Researcher: The target is a DUF2203 family protein from a Chloroflexota bacterium.

Target sequence: MPRMSDSPQRHFRLSEVRAALPDVDARLGEMQQERKRAAEARALLDSVRRSGTTNGNGASADNGELRSRFRRHAERLQALAAELESMGVQVKDLERGLVDWPAQRNGSTVLLCWLRGEPDVAWWHDLHAGFPGRQAIVEEEWD

Starting nanobody, numbered sequentially along the chain: QVQLQESGGGLVQPGGSLRLSCAASGTTFRLRTVGWYRQAPGKERELVASITMNGNTEYAESVEGRFTISRDNVKNTLYLQMNSLKPEDTAMYYCRDGIFGSWGQGTQVTVSS

Modeller: All structures and outcomes here are computed predictions, not experimental measurements.

Researcher: The first round swaps a CDR1 residue of the binder, R32K. What happens?

Modeller: Predicted binding is greatly reduced. R32 lies against target A82 and forms a salt bridge with E85 on the same helix, whereas the lysine variant has no reliable pose. The charge is conserved, so arginine's reach or broader hydrogen-bonding group may matter in this setting.

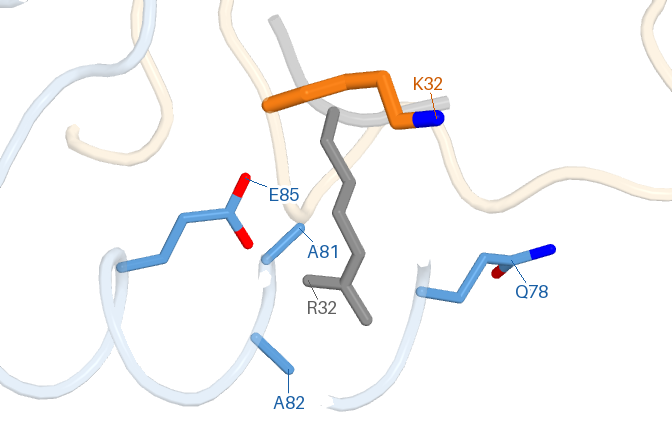
R32K overlaid on the starting pose near target Q78, A82 and E85, with the old side chain gray, the new one orange and target residues blue. Here and below, any dashes link polar atoms that lie close in one sampled model; the description keeps to bonds found in a majority of the models.

Researcher: What about M53K, in CDR2?

Modeller: It is predicted to be strongly deleterious. M53 rests against target E85, and with lysine the binder cannot be placed confidently. A positive charge beside glutamate looks attractive, but it might compete with binder R32, which already pairs there.

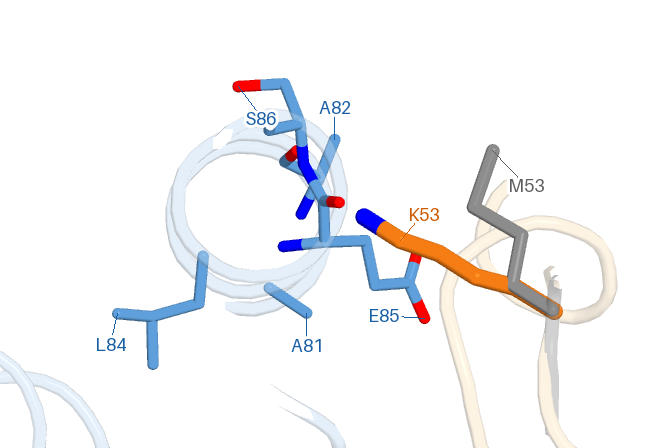
M53K overlaid on the starting pose near target A82, E85 and S86.

Researcher: And F29Y, in CDR1?

Modeller: This swap is expected to enhance affinity greatly. Both rings lie against target Q78, and binder R32 gains a hydrogen bond to that glutamine. The added hydroxyl may suit this polar spot and settle the loop, though it shows no hydrogen bond of its own. The F29Y design becomes the parent, the best so far and the basis for further swaps.

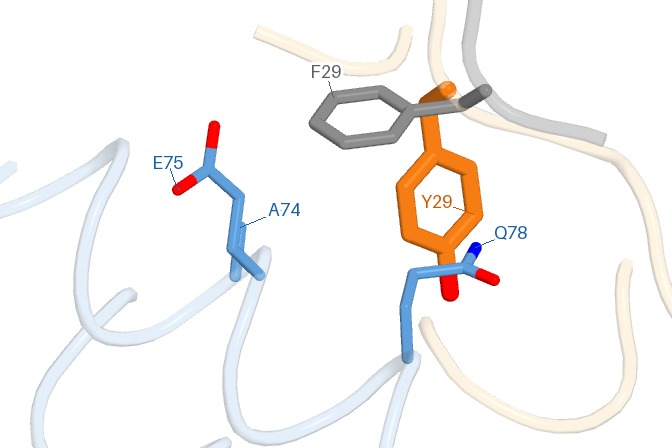
F29Y beside target A74, E75 and Q78.

Researcher: How do T33I, N56D, Y59K and R96P fare together?

Modeller: Predicted binding falls sharply, with no dependable pose. In the parent, binder T33 touches target K92, binder N56 meets target Q9, and binder Y59 grazes target L127 and H128. R96, in CDR3, pairs with target D93 and E95. Proline removes that charge and constrains the backbone, but any of the swaps could contribute.

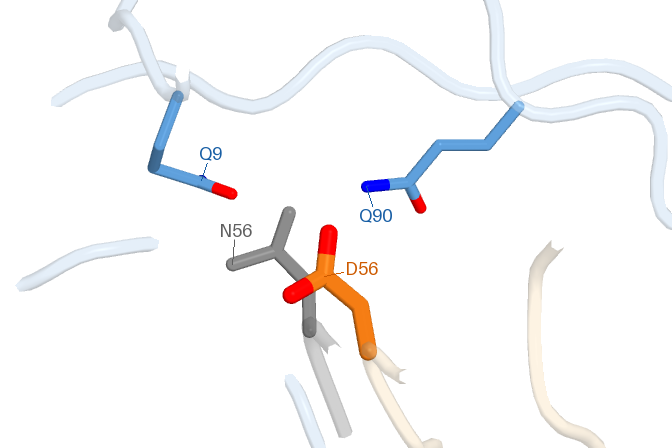
N56D with target Q9 and Q90.

Researcher: What does G101Y do in CDR3?

Modeller: It is expected to reduce affinity substantially. Tyrosine, like glycine, only brushes target R35. Binder I99 gains contact with target M31, but binder T33 and T52 lose their packing against target K92 and Q90. The bulk may shift the binder along that strand.

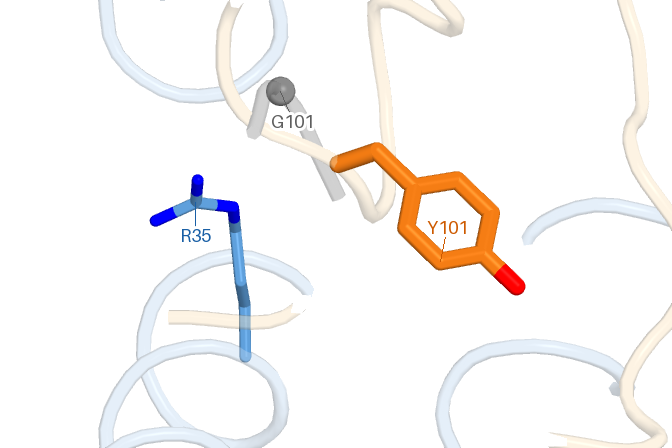
G101Y beside target R35.

Researcher: Back in CDR1, what about Y29M?

Modeller: Predicted binding is much reduced. Methionine hardly reaches target Q78. Binder N54 gains a hydrogen bond to the backbone of target E85, but binder R32 loses its salt bridge there, and binder I99 loses a backbone hydrogen bond to target R35. In this parent, tyrosine may help position the surrounding contacts.

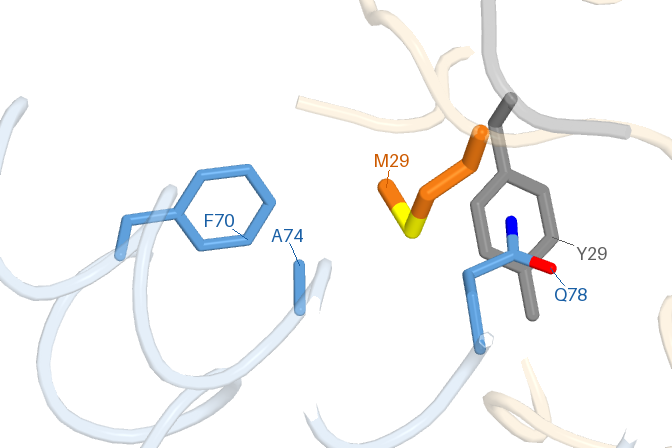
Y29M with target F70, A74 and Q78.

Researcher: The next round combines Y29F, S50G, R96S and F100N.

Modeller: The set is predicted to be highly deleterious, and no convincing complex emerges. It undoes F29Y, removes the charge facing target D93 and E95, and replaces the binder's F100 ring, which lies against target A38, F70 and L77. Asparagine probably suits that hydrophobic patch poorly, although no swap is isolated. Binder S50 only skims target K92 in the parent.

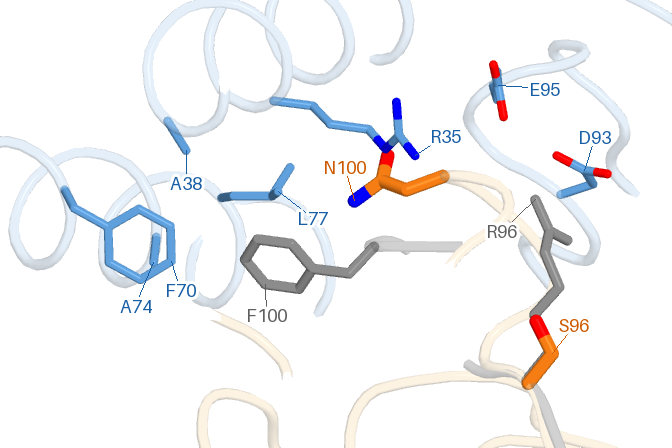
F100N and R96S overlaid on the parent's pose near target F70, L77, D93 and E95.

Researcher: And S50N, E58N, F100I and G101L?

Modeller: They are expected to reduce affinity greatly, leaving the pose uncertain. In the parent, E58 of CDR2 forms a salt bridge with target K92 and touches target L127. Losing that charge, losing the binder's F100 ring, or enlarging its two marginal contacts at 50 and 101 could each be responsible.

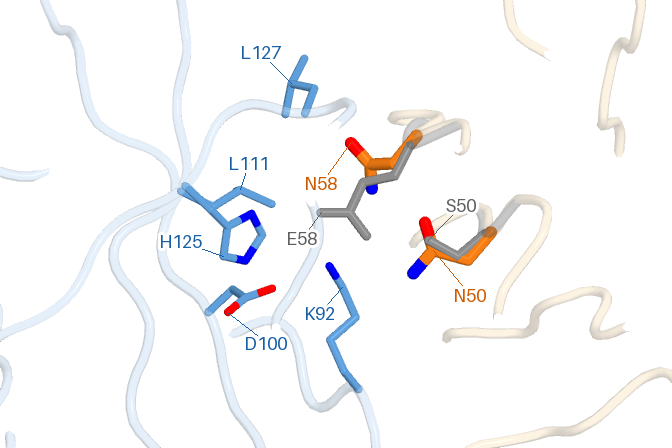
E58N and S50N overlaid on the parent's pose near target K92, D100 and L127.

Researcher: What follows from Y29F, R32N, E58N and G98R?

Modeller: Predicted binding drops steeply, with no trustworthy placement. The binder gives up its tyrosine and the charges that pair with target E85 and K92. Arginine may also crowd the spot where binder G98 hydrogen-bonds to target L94, backbone to backbone.

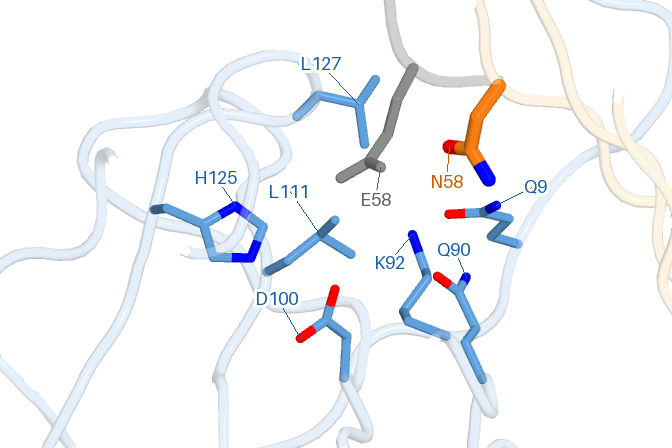
E58N among target K92, D100, L111 and L127.

Researcher: How about T57A alone, in CDR2?

Modeller: Predicted binding is essentially unchanged. Either residue makes only glancing contact with target L127, so threonine's hydroxyl and branching seem to contribute little. The parent keeps T57.

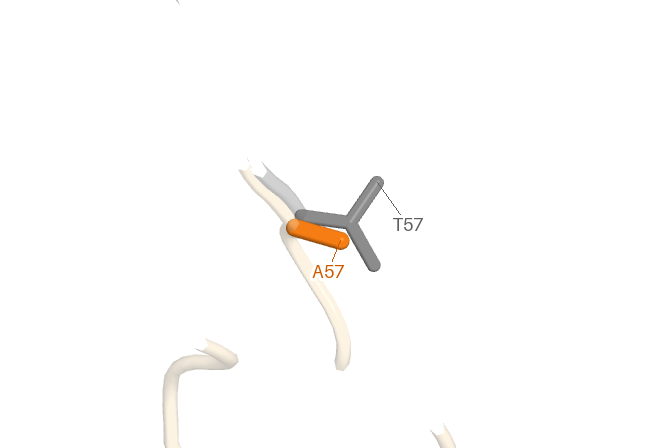
T57A, with no target residue close enough to draw.

Researcher: Next come N56S, E58L, Y59D and G98T.

Modeller: Together they are predicted to be strongly deleterious. Binder S56 and D59 make no steady contact, and L58 still touches target L127 but cannot form the salt bridge with target K92. Binder T98 keeps the backbone bond to target L94, adding a hydrogen bond to target V91's backbone and packing against target K92. However, binder T33 and T52 lose their packing on that strand. The new contacts apparently fail to offset the losses.

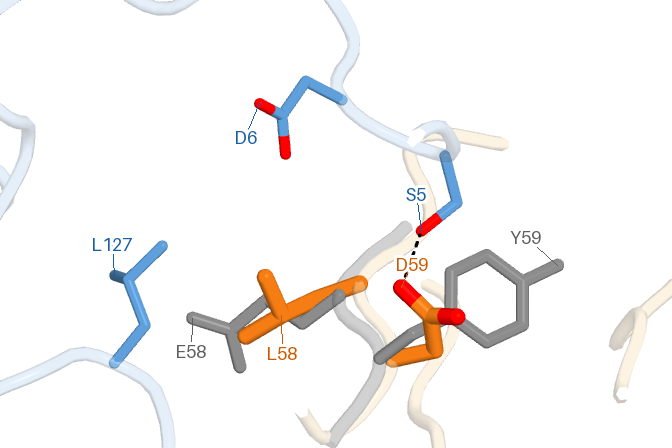
E58L and Y59D near target S5, D6 and L127, with the parent overlaid on the variant's pose.

Researcher: What about Y29R, T52R, R96K and I99P?

Modeller: These are expected to reduce affinity severely, and the binder finds no clear pose. In the parent, binder I99 nestles against target L77, A81 and V91, a nonpolar patch that proline may fill poorly. The partners of target Q78, Q90, D93 and E95 also change, so the cause is unresolved.

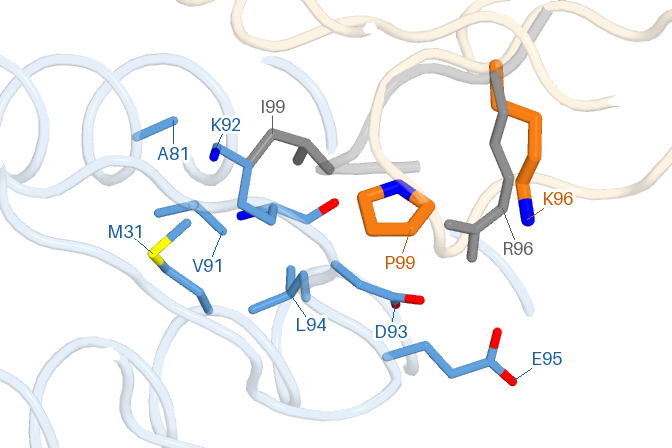
I99P and R96K overlaid on the parent's pose near target A81, V91, D93 and E95.

Researcher: And R96N by itself?

Modeller: Predicted binding is reduced. The salt bridges to target D93 and E95 disappear, and asparagine finds no lasting partner. Binder R32 also loses its hydrogen bond to target Q78, and binder E58 its contact with target L127. This single swap suggests that the acidic pair prefers a long, positive side chain.

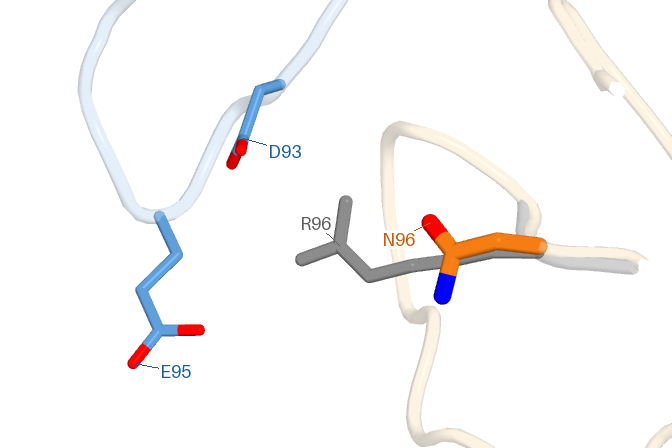
R96N facing target D93 and E95.

Researcher: How do Y29R, R30W, T33S and R96L compare with the parent?

Modeller: Predicted binding is far weaker. Binder W30 lies against target A74 and Q78, replacing R30's backbone hydrogen bond to that glutamine. But binder R29 and L96 hold no stable contacts, and S33 only grazes target V91 and K92. The lost salt bridges plausibly contribute, as with R96N.

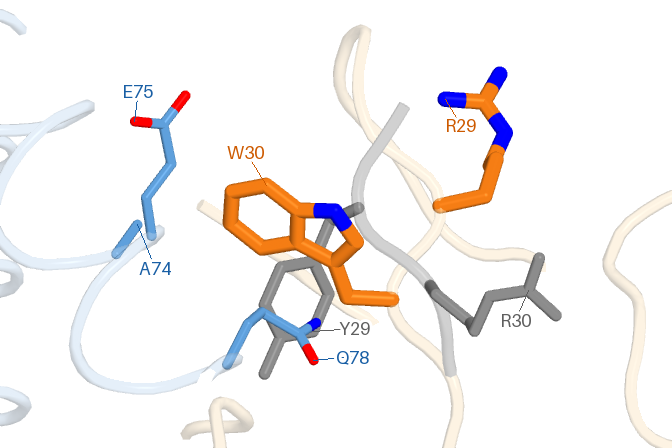
R30W and Y29R beside target A74, E75 and Q78.

Researcher: What does T52N do in CDR2?

Modeller: It is predicted to be deleterious. Threonine sits against target Q90, which asparagine scarcely touches. Binder Q1 and T33 gain hydrogen bonds to target R42 and the V91 backbone, respectively, while binder I99 loses its bond to target R35. Threonine's compact, branched shape may fit this strand better.

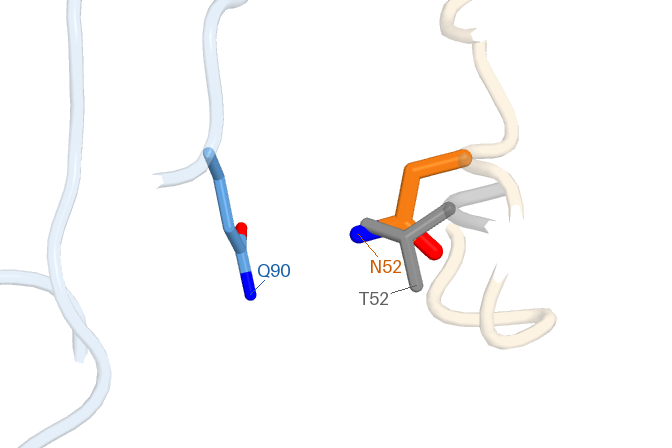
T52N beside target Q90.

Researcher: And the round with R32F, M53R, N56S and G98A?

Modeller: Predicted binding is improved, and all four swaps join F29Y in the new parent. Binder F32 gives up arginine's polar bonds to lie across target A81, A82 and E85, while binder R53 takes over the salt bridge to that glutamate. Binder S56 hydrogen-bonds to target Q9, where asparagine only packed. Binder A98 keeps the backbone bond to target L94 and adds contact with target K92, and binder Y29 now also reaches target F70 and A74.

Unlike M53K, this combination moves the positive charge near target E85 without doubling it, which may explain the difference. No single swap can take the credit, though.

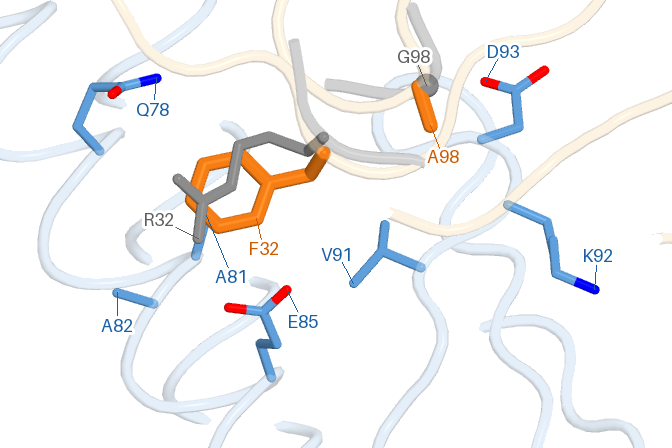
R32F and G98A with target A81, A82, E85 and K92.

Researcher: From that parent, what about T33I, S56G, E58S and I99K?

Modeller: They are expected to reduce affinity drastically, with no credible pose. The binder loses the side chains that bond to target Q9 and K92, and its T33 contact with that lysine is altered. I99K also puts a charge against target L77, A81 and V91, where burying it is probably costly.

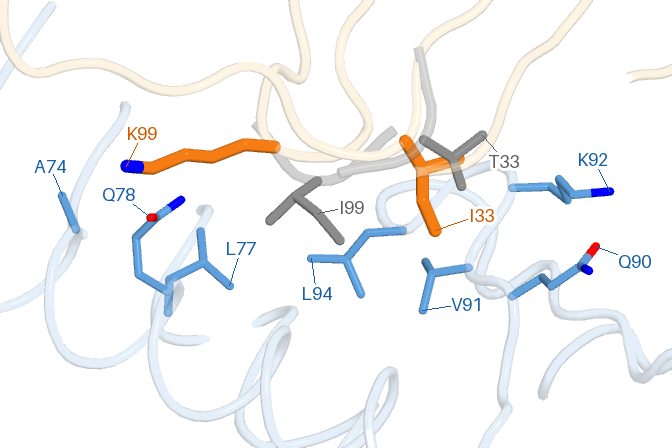
I99K and T33I overlaid on the parent's pose near target L77, V91 and K92.

Researcher: And Y29K?

Modeller: It is predicted to be roughly neutral, and the parent keeps tyrosine. Lysine retains none of the ring's steady contacts with target F70, A74 and Q78, so the contacts do not explain the result. Given the earlier cost of Y29M, this parent may depend less on position 29.

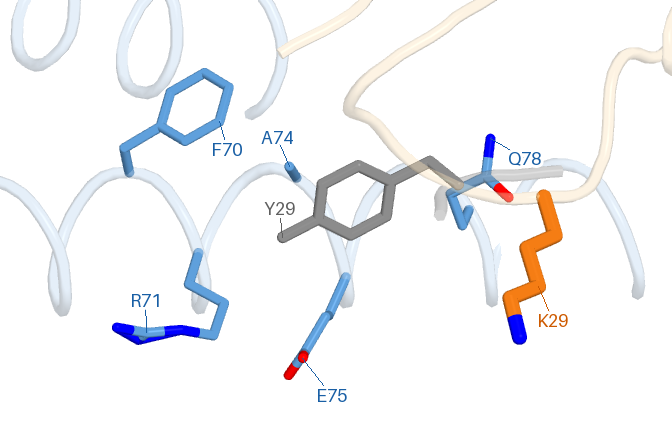
Y29K near target F70, A74 and Q78.

Researcher: Which design is best overall?

Modeller: The one carrying F29Y, R32F, M53R, N56S and G98A. Its predicted binding is greatly improved over the start, and its interface is modelled with confidence.

Final sequence: QVQLQESGGGLVQPGGSLRLSCAASGTTYRLFTVGWYRQAPGKERELVASITRNGSTEYAESVEGRFTISRDNVKNTLYLQMNSLKPEDTAMYYCRDAIFGSWGQGTQVTVSS

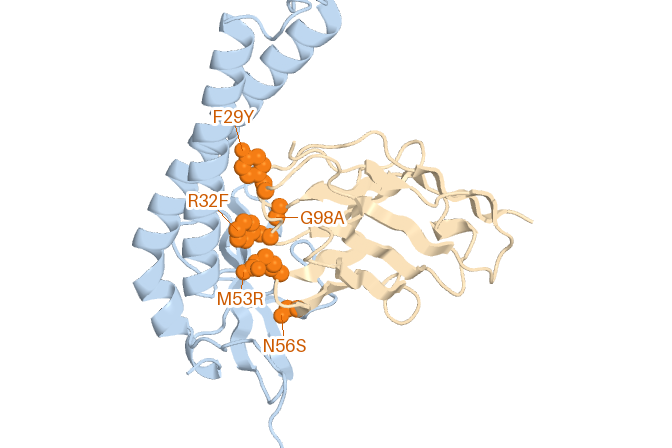
The whole final complex, with the target pale blue, the binder pale orange and side chains that differ from the start as orange spheres.

Researcher: What does this target want from a binder?

Modeller: The predictions favor complementary charges around a nonpolar patch. Binder R96 pairs with target D93 and E95, binder E58 with target K92, and one binder arginine with target E85, best placed at 53 with phenylalanine at 32. Hydrophobic I99 and F100 on the binder cover the surface around target L77, though the evidence for them and for binder E58 comes from combined swaps.

Along the target's strand around Q90 and K92, the favored binder residues are compact: threonine at 33 and 52, and alanine at 98, whose backbone bonds to target L94. Binder S56 offers a small polar partner for target Q9. Tyrosine is favored over phenylalanine or methionine at binder position 29, although the final design tolerates lysine.

On the binder, the predictions argue against removing salt bridges without replacing them, putting polar side chains at 99 or 100, introducing proline into CDR3, and adding bulk at 101. They also disfavor a lone swap to lysine at 32 or 53, where matching the target's charge is not enough.